The binder covers a surface made mostly of loops, where lysines and acidic side chains surround a small nonpolar patch. This surface belongs to a polymorphic toxin type 50 domain-containing protein from Helicobacter bizzozeronii, and the sequence shown may be just one domain of it.

Target sequence: KEGNGDGGWNIKEIAKRQEGESDLEMRQRIKEAINERLPTLELNKKQNHHILGHKGYIEGRSYYEQPLDEEKIRELIRNGSVSIKKGKPWDEKIIIEHPDFEGVVLPHKKTSVDKPIRTRRSKVHFGNNGFHIVPYVGRKGRK

Starting binder, a 64-residue minibinder: MSSAEWLLEYYRRMFRIYERHKARPGAPPLFYDDDDGDESDEAFLRRMRRRLRGYFGDDVERLL

Here is the predicted structure of the unmutated complex.
């Protein structure tokens, strides 16, 4: 007997644009899907790779210097907007901003920061069972 | 500290840590901090070296 309790949350499927779906319709659908699942998503343990002073911190990564309030992150996600580029699939990320989530961006991936930059913005990364956040700067904040 | 000086010190630290880290079996990627990226630790270090070369020119290899 096959277990078929799929859970209904599949980030790749949610991120796809449906046939004939406008940008507005897509944004609303994704927002509803996120808000439906969000109460049962947990902060991923990989968050500890980004907490300075935690034994799990990985040196060189962007980091937060303070505890993170998981429910506050959910609140910011719940109240925020999903950003959709015209005609594109959703990039599976949400940007949040709050004074309680000040962190430090360091060089990683394709960022062009050449020294530490403090920011109150975070990028939310979703997985099938959880989420985590990483300090974030956009193009204008990288100076 | 200038951006160039900070970046040089950052690279030196990361390279030392990378050398130790890569000797550990099963270690996850070191510099790669989100699941949807595709840059290896080595590619990251090469990109950082190129940025340093922008500041220091040909002297970058002597400084590293």
């Amino acid at each position: 007997k096959e277990g078929n309790g799929d859970g209904g949350w599949n980030i790749k499927e949610i991120a796809k644009r449906q046939e004939g779906e406008s940008d507005l319709e897509m944004r609303q659908r994704i927002k509803e899907a996120i808000n439906e699942r969000l109460p049962t998503l947990e902060l991923n343990k990989k968050q500890n790779h980004h907490i300075l002073g935690h034994k799990g911190y990985i040196e060189g990564r962007s980091y937060y210097e303070q505890p993170l309030d998981e429910e506050k992150i959910r609140e910011l996600i719940r109240n925020g907007s999903v950003s959709i580029k015209k005609g594109k699939p959703w990039d599976e990320k949400i940007i949040i901003e709050h004074p309680d989530f000040e962190g430090v961006v360091l060089p990683h991936k394709k960022t062009s920061v050449d020294k530490p930059i403090r920011t109150r913005r975070s990028k939310v990364h979703f997985g099938n069972n959880g989420f985590h956040i990483v300090p974030y700067v956009g193009r204008k904040g990288r100076k | 500290m200038s951006s160039a000086e900070w970046l040089l010190e950052y690279y030196r630290r990361m390279f030392r840590i990378y050398e130790r880290h890569k000797a550990r079996p099963g270690a996850p990627p070191l510099f790669y901090d989100d699941d949807d990226g595709d840059e290896s630790d080595e590619a990251f270090l090469r990109r950082m070296r190129r940025r340093l070369r922008g500041y220091f020119g040909d002297d970058v290899e002597r400084l590293l």

Every structure and binding outcome here is computed, and none has been measured. At the outset, the binder's first helix lies against the target's E59, G60, L106, P107 and D114, its second helix runs along the stretch from P107 to D114, and the loop between them reaches R61, K46 and K109. Each trial alters the incumbent, the best design so far, and is compared with it. Replacements always refer to binder residues.

Q: The binder's loop residue D34 has no steady contact with the target. What happens to binding with D34->V?

A: Binding probably deteriorates sharply, and no reliable complex is predicted. Direct contacts do not explain this. Valine may change the shape of the acidic loop, or remove charge that suits a lysine-rich target.

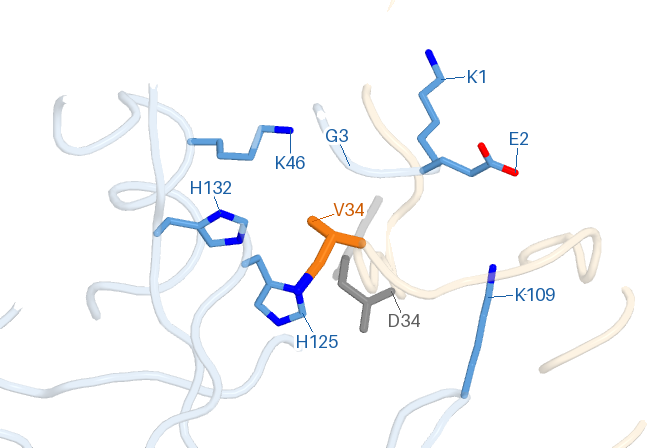
D34->V near the target's K46, K109, H125 and H132, with the old side chain gray, the new one orange and target residues blue. Here and below, any dashes link polar atoms that lie close in one sampled model; only those that persist from model to model count as bonds in the text.

Q: F44, in the binder's second helix, rests on the target's P107 and H108. Does F44->A strengthen or weaken the complex?

A: It is predicted to do neither, so the incumbent stays. Alanine only grazes the target's K109, and the binder's M48 leaves P107. However, the binder's Y10 and F31 pick up contacts with H108, which may make up for the missing ring.

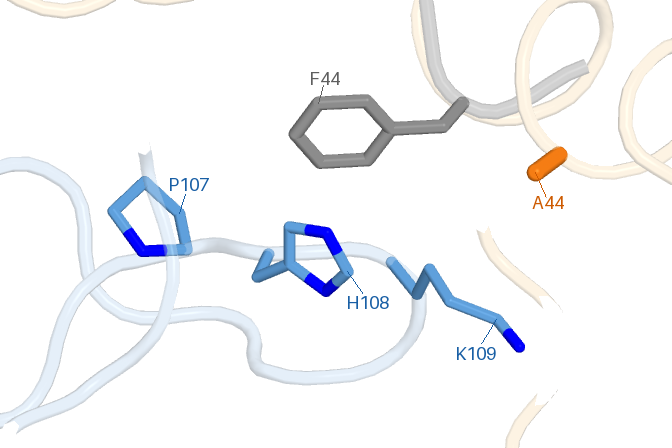
F44->A beside the target's P107, H108 and K109.

Q: The binder's Y10, in the first helix, lies against the target's G60, L106 and P107 and hydrogen-bonds to the G60 backbone. Can the Y10->D variant out-bind the incumbent?

A: No, it is predicted to fall far short, with no convincing pose. Aspartate is probably too short to reach that backbone, and it puts a charge where an aromatic ring covered nonpolar surface.

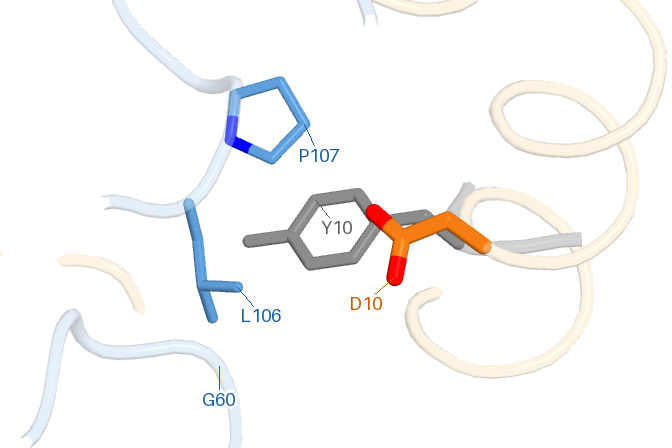
Y10->D with the target's G60, L106 and P107.

Q: L30, in the binder's loop, forms a backbone hydrogen bond with the target's R61. What's the likely effect of L30->Y?

A: Likely a gain in binding, and this variant becomes the incumbent. Tyrosine settles against the target's I58 and hydrogen-bonds to the E59 backbone, while the binder's F31 gains a backbone hydrogen bond to H108. A ring with a polar tip seems to suit a spot where a nonpolar side chain adjoins exposed backbone.

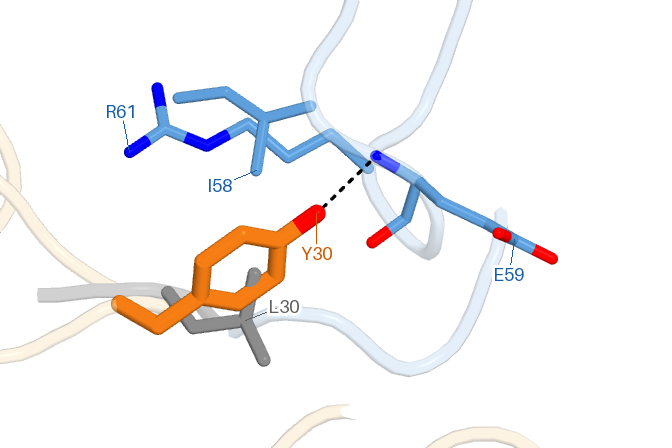
L30->Y with the target's I58, E59 and R61.

Q: The binder's M14 sits in the first helix against the target's E59 and G60. Please excuse the basic question, but what does M14->R do to affinity?

A: It greatly reduces predicted affinity. Arginine hydrogen-bonds to the E59 backbone and still meets G60, but the pose shifts. Despite new salt bridges elsewhere, the binder loses the bond from F31 to H108 and the contact from M48 to P107. A long, charged side chain may fit this site poorly, even beside a glutamate.

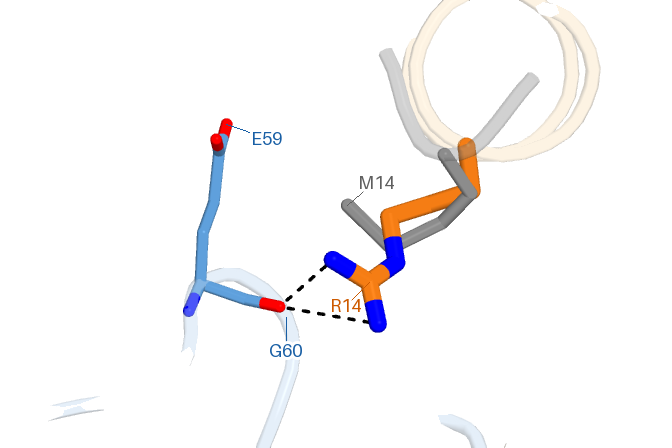
M14->R with the target's E59 and G60.

Q: In the binder's loop, F31 makes backbone hydrogen bonds with the target's R61 and H108, and D33 brushes K46, H49 and R61. In the second helix, R51 touches S112, bonds to the V113 backbone and forms a salt bridge with D114. How does binding respond to F31->L/D33->T/R51->H?

A: It probably deteriorates severely, and the model cannot place the binder with confidence. Histidine lacks arginine's reach and dependable charge, so the D114 pairing may fail, though the loop replacements could also be responsible.

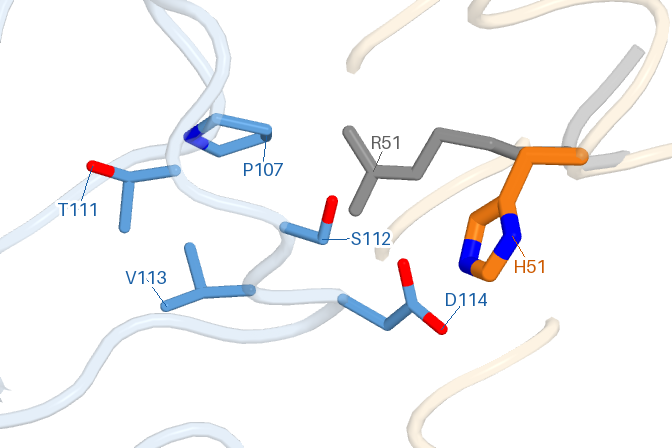
R51->H near the target's S112, V113 and D114, with the variant laid onto the earlier design's pose.

Q: The binder's W6, in the first helix, spans the target's L106, P107, D114, K115 and P116. Its I17 touches E59, and its M48 touches P107. Does W6->L/I17->R/M48->K strengthen or weaken the complex?

A: It weakens the predicted complex greatly, leaving no dependable pose. Leucine offers much less surface than tryptophan, and lysine brings charge to a contact with proline. Either could hurt, but this trial cannot separate them from each other or from I17->R.

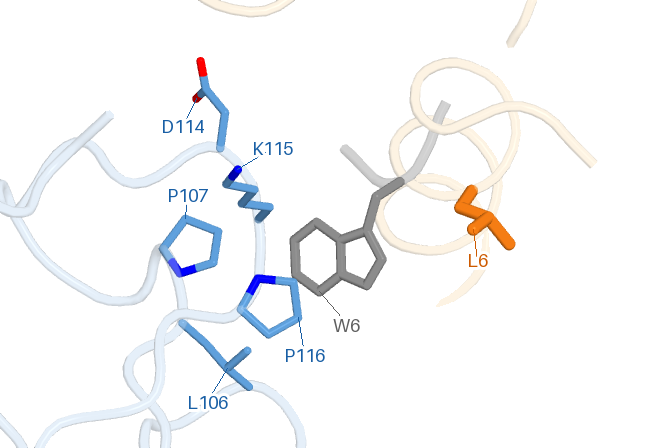
W6->L overlaid on the earlier design's pose, with the target's L106, P107, D114, K115 and P116.

Q: The binder's M14 meets the target's E59 and G60, F31 bonds through its backbone to R61 and H108, and F44 leans on H108. Can M14->W/F31->T/F44->H out-bind the incumbent?

A: No, it trails far behind in the prediction and finds no clear docking position. Tryptophan may crowd G60, and branched threonine may reshape the loop. Since position 44 tolerated alanine earlier, these are the more natural suspects, though neither is tested alone.

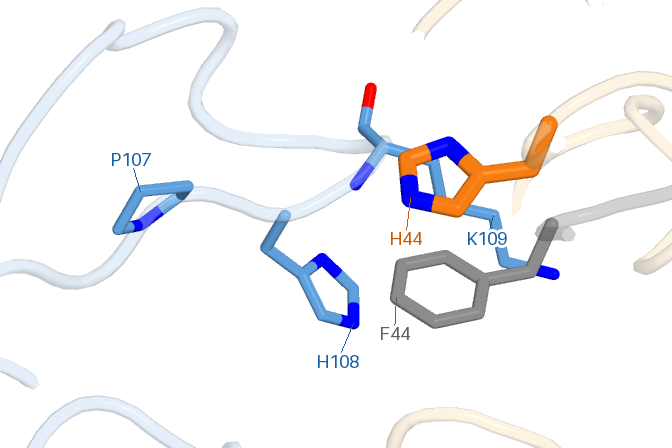
F44->H beside the target's P107, H108 and K109.

Q: The binder's L7, in the first helix, touches the target's D114, which R51 also engages along with S112 and V113. F31 holds R61 and H108 through its backbone. What's the likely effect of L7->S/F31->I/R51->Y?

A: Likely a large loss in binding, with no trustworthy arrangement of the pair. Serine offers D114 little cover and tyrosine cannot form a salt bridge, so that site plausibly suffers twice. The share due to F31->I is unknown.

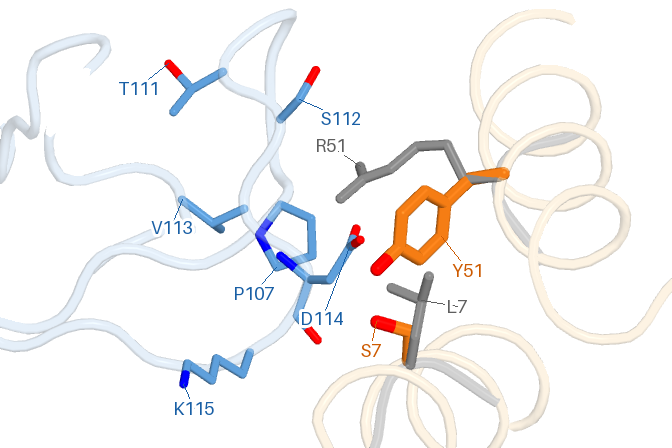
R51->Y and L7->S near the target's S112, V113 and D114, superposed on the earlier design's pose.

Q: What does R51->N do to affinity on its own, given that the binder's arginine engages the target's S112, V113 and D114?

A: It reduces expected affinity sharply, and no credible pose emerges. Asparagine can hydrogen-bond, but it is short and neutral. The site apparently needs a long, positive side chain, which also fits the histidine and tyrosine variants.

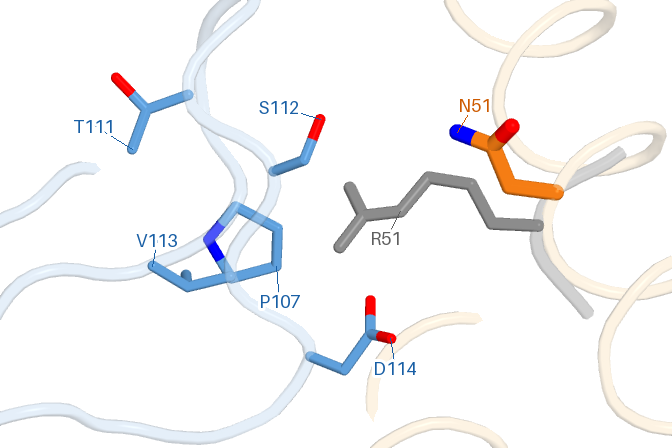
R51->N set onto the earlier design's pose, near the target's S112, V113 and D114.

Q: The binder's L7 lies against the target's D114. What happens to binding with L7->M?

A: Binding probably deteriorates a great deal. Methionine still touches D114, and the binder's R47 even regains a contact with K109, so the contacts leave the loss unexplained. Leucine's shape may matter for holding the helices in place.

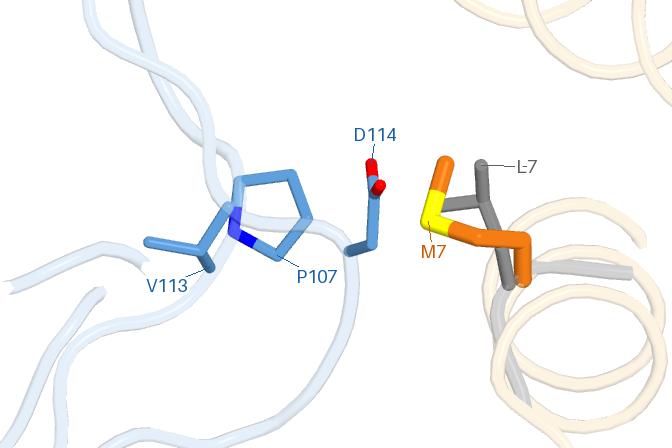
L7->M with the target's P107, V113 and D114.

Q: In the incumbent's loop, F31 bonds through its backbone to the target's R61 and H108, D33 skims K46, H49 and R61, and D34 now forms a salt bridge with K46. Does F31->I/D33->F/D34->E strengthen or weaken the complex?

A: It is predicted to weaken it greatly, and the binder's placement becomes uncertain. Glutamate keeps the charge at position 34, but the loop loses an acid at 33 and gains branching at 31. Together these may disturb its fit against basic target residues.

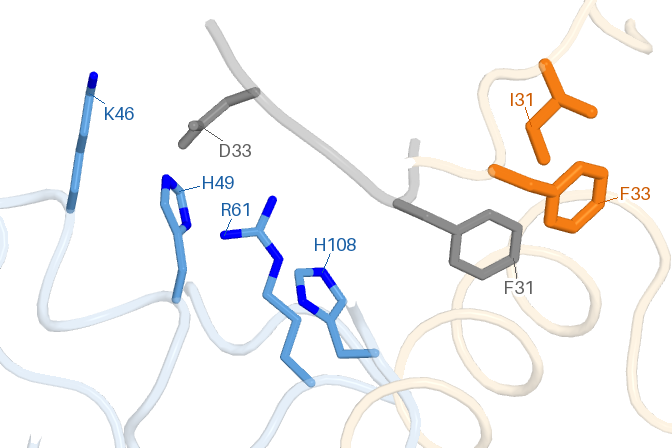
D33->F and F31->I with the target's K46, H49, R61 and H108, shown on the earlier design's pose.

Q: The binder's L7 touches the target's D114, I17 touches E59, and the F31 backbone bonds to R61 and H108. Can L7->D/I17->L/F31->Y out-bind the incumbent?

A: No, it is expected to fall well short, without a settled pose. Aspartate at position 7 would face another negative charge in D114. Repulsion is a plausible cause, although the two milder replacements cannot be cleared.

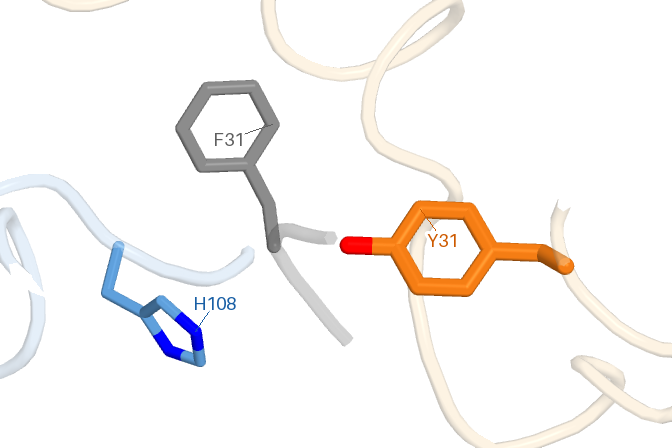
F31->Y near the target's H108, with the variant laid onto the earlier design's pose.

Q: The binder's Y30 meets the target's I58 and E59, F31 bonds to R61 and H108, and Y32 both touches and hydrogen-bonds to H108. What's the likely effect of Y30->Q/F31->L/Y32->K?

A: Likely a loss in binding, though a more moderate one. Q30 only brushes I58 and R61, L31 scarcely reaches R61, and K32 makes a backbone hydrogen bond to R61. Stripping the loop of these rings probably loosens its hold on I58 and H108.

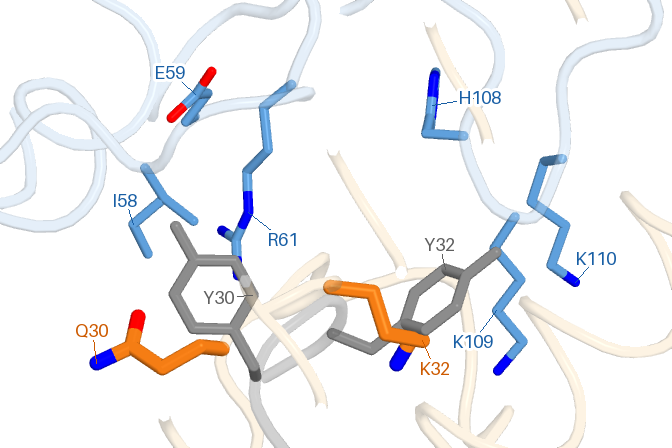
Y32->K and Y30->Q with the target's I58, E59, R61 and H108.

Q: The binder's M14 covers the target's E59 and G60, Y30 engages I58 and E59, and Y32 engages H108. What does M14->L/Y30->L/Y32->S do to affinity?

A: It reduces modelled affinity by a wide margin. L14 keeps E59 but loses G60, L30 makes only glancing contact with I58 and R61, and S32 bonds through its backbone to R61. Undoing the earlier gain at position 30 probably contributes, alongside the other lost contacts.

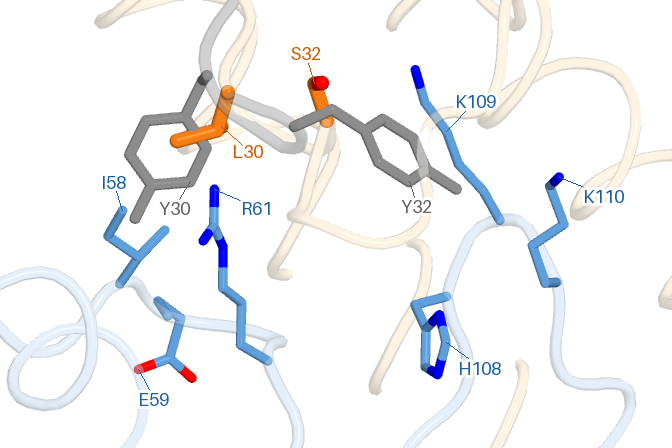
Y32->S and Y30->L with the target's I58, E59, R61 and H108.

Q: In the binder's first helix, S3 touches the target's D114, E9 has no steady partner, and I17 touches E59. What happens to binding with S3->D/E9->R/I17->F?

A: Binding probably improves, and this variant becomes the incumbent. D3 lies against K115, F17 stays on E59, and R9 still has no steady contact. The pose shifts, bringing the binder's F31 against K109 and Y32 against H50 and R61, while some contacts with P107, H108 and the K109 backbone go. Aspartate may suit the nearby lysine, and phenylalanine offers more surface, but no single replacement can be credited.

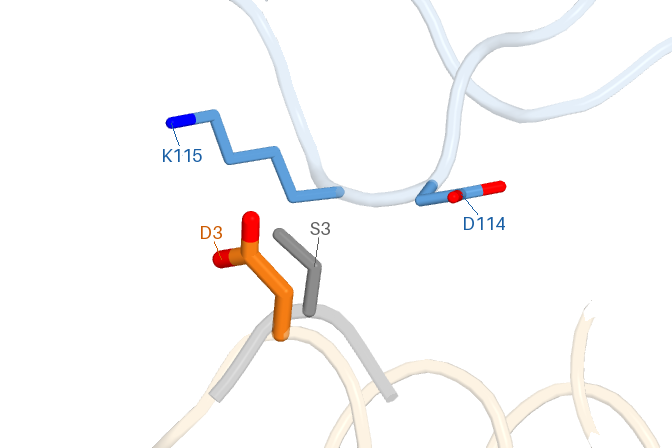
S3->D with the target's D114 and K115.

The best design overall carries S3->D/E9->R/I17->F/L30->Y. Its modelled interface is confident, and it is predicted to bind far better than the starting design.

Final sequence: MSDAEWLLRYYRRMFRFYERHKARPGAPPYFYDDDDGDESDEAFLRRMRRRLRGYFGDDVERLL

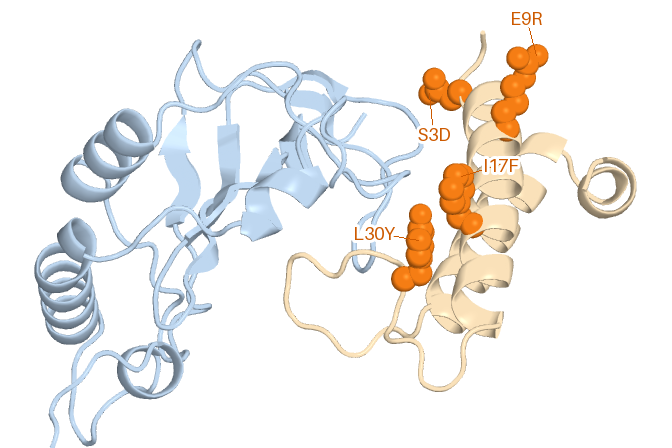
The whole final complex, with the target pale blue, the binder pale orange and side chains that differ from the start as orange spheres.

Q: What does this target want from a binder?

A: The predictions favor aromatic side chains on its loops: the binder's Y10 over the target's G60 and P107, and Y30 against I58 with a hydrogen bond to the E59 backbone. W6 across L106 to P116 and the rings of F31 and Y32 also look useful, though they are only replaced in combinations. Around the target's D114, the predictions favor arginine at binder position 51 and leucine at 7. Methionine is preferred at 14, beside E59 and G60.

An acidic binder loop appears to suit the target's lysines. In the final model, the binder's D34 and D35 pair with K123 and D36 with K93, while D41 in the second helix pairs with K109. The ring at position 44 seems dispensable, at least in the starting design.

The predictions argue against shortening or neutralizing R51, putting a charge at 10 or 14, and swapping D34 for a nonpolar residue such as valine. Even a conservative replacement at position 7 is predicted to be costly.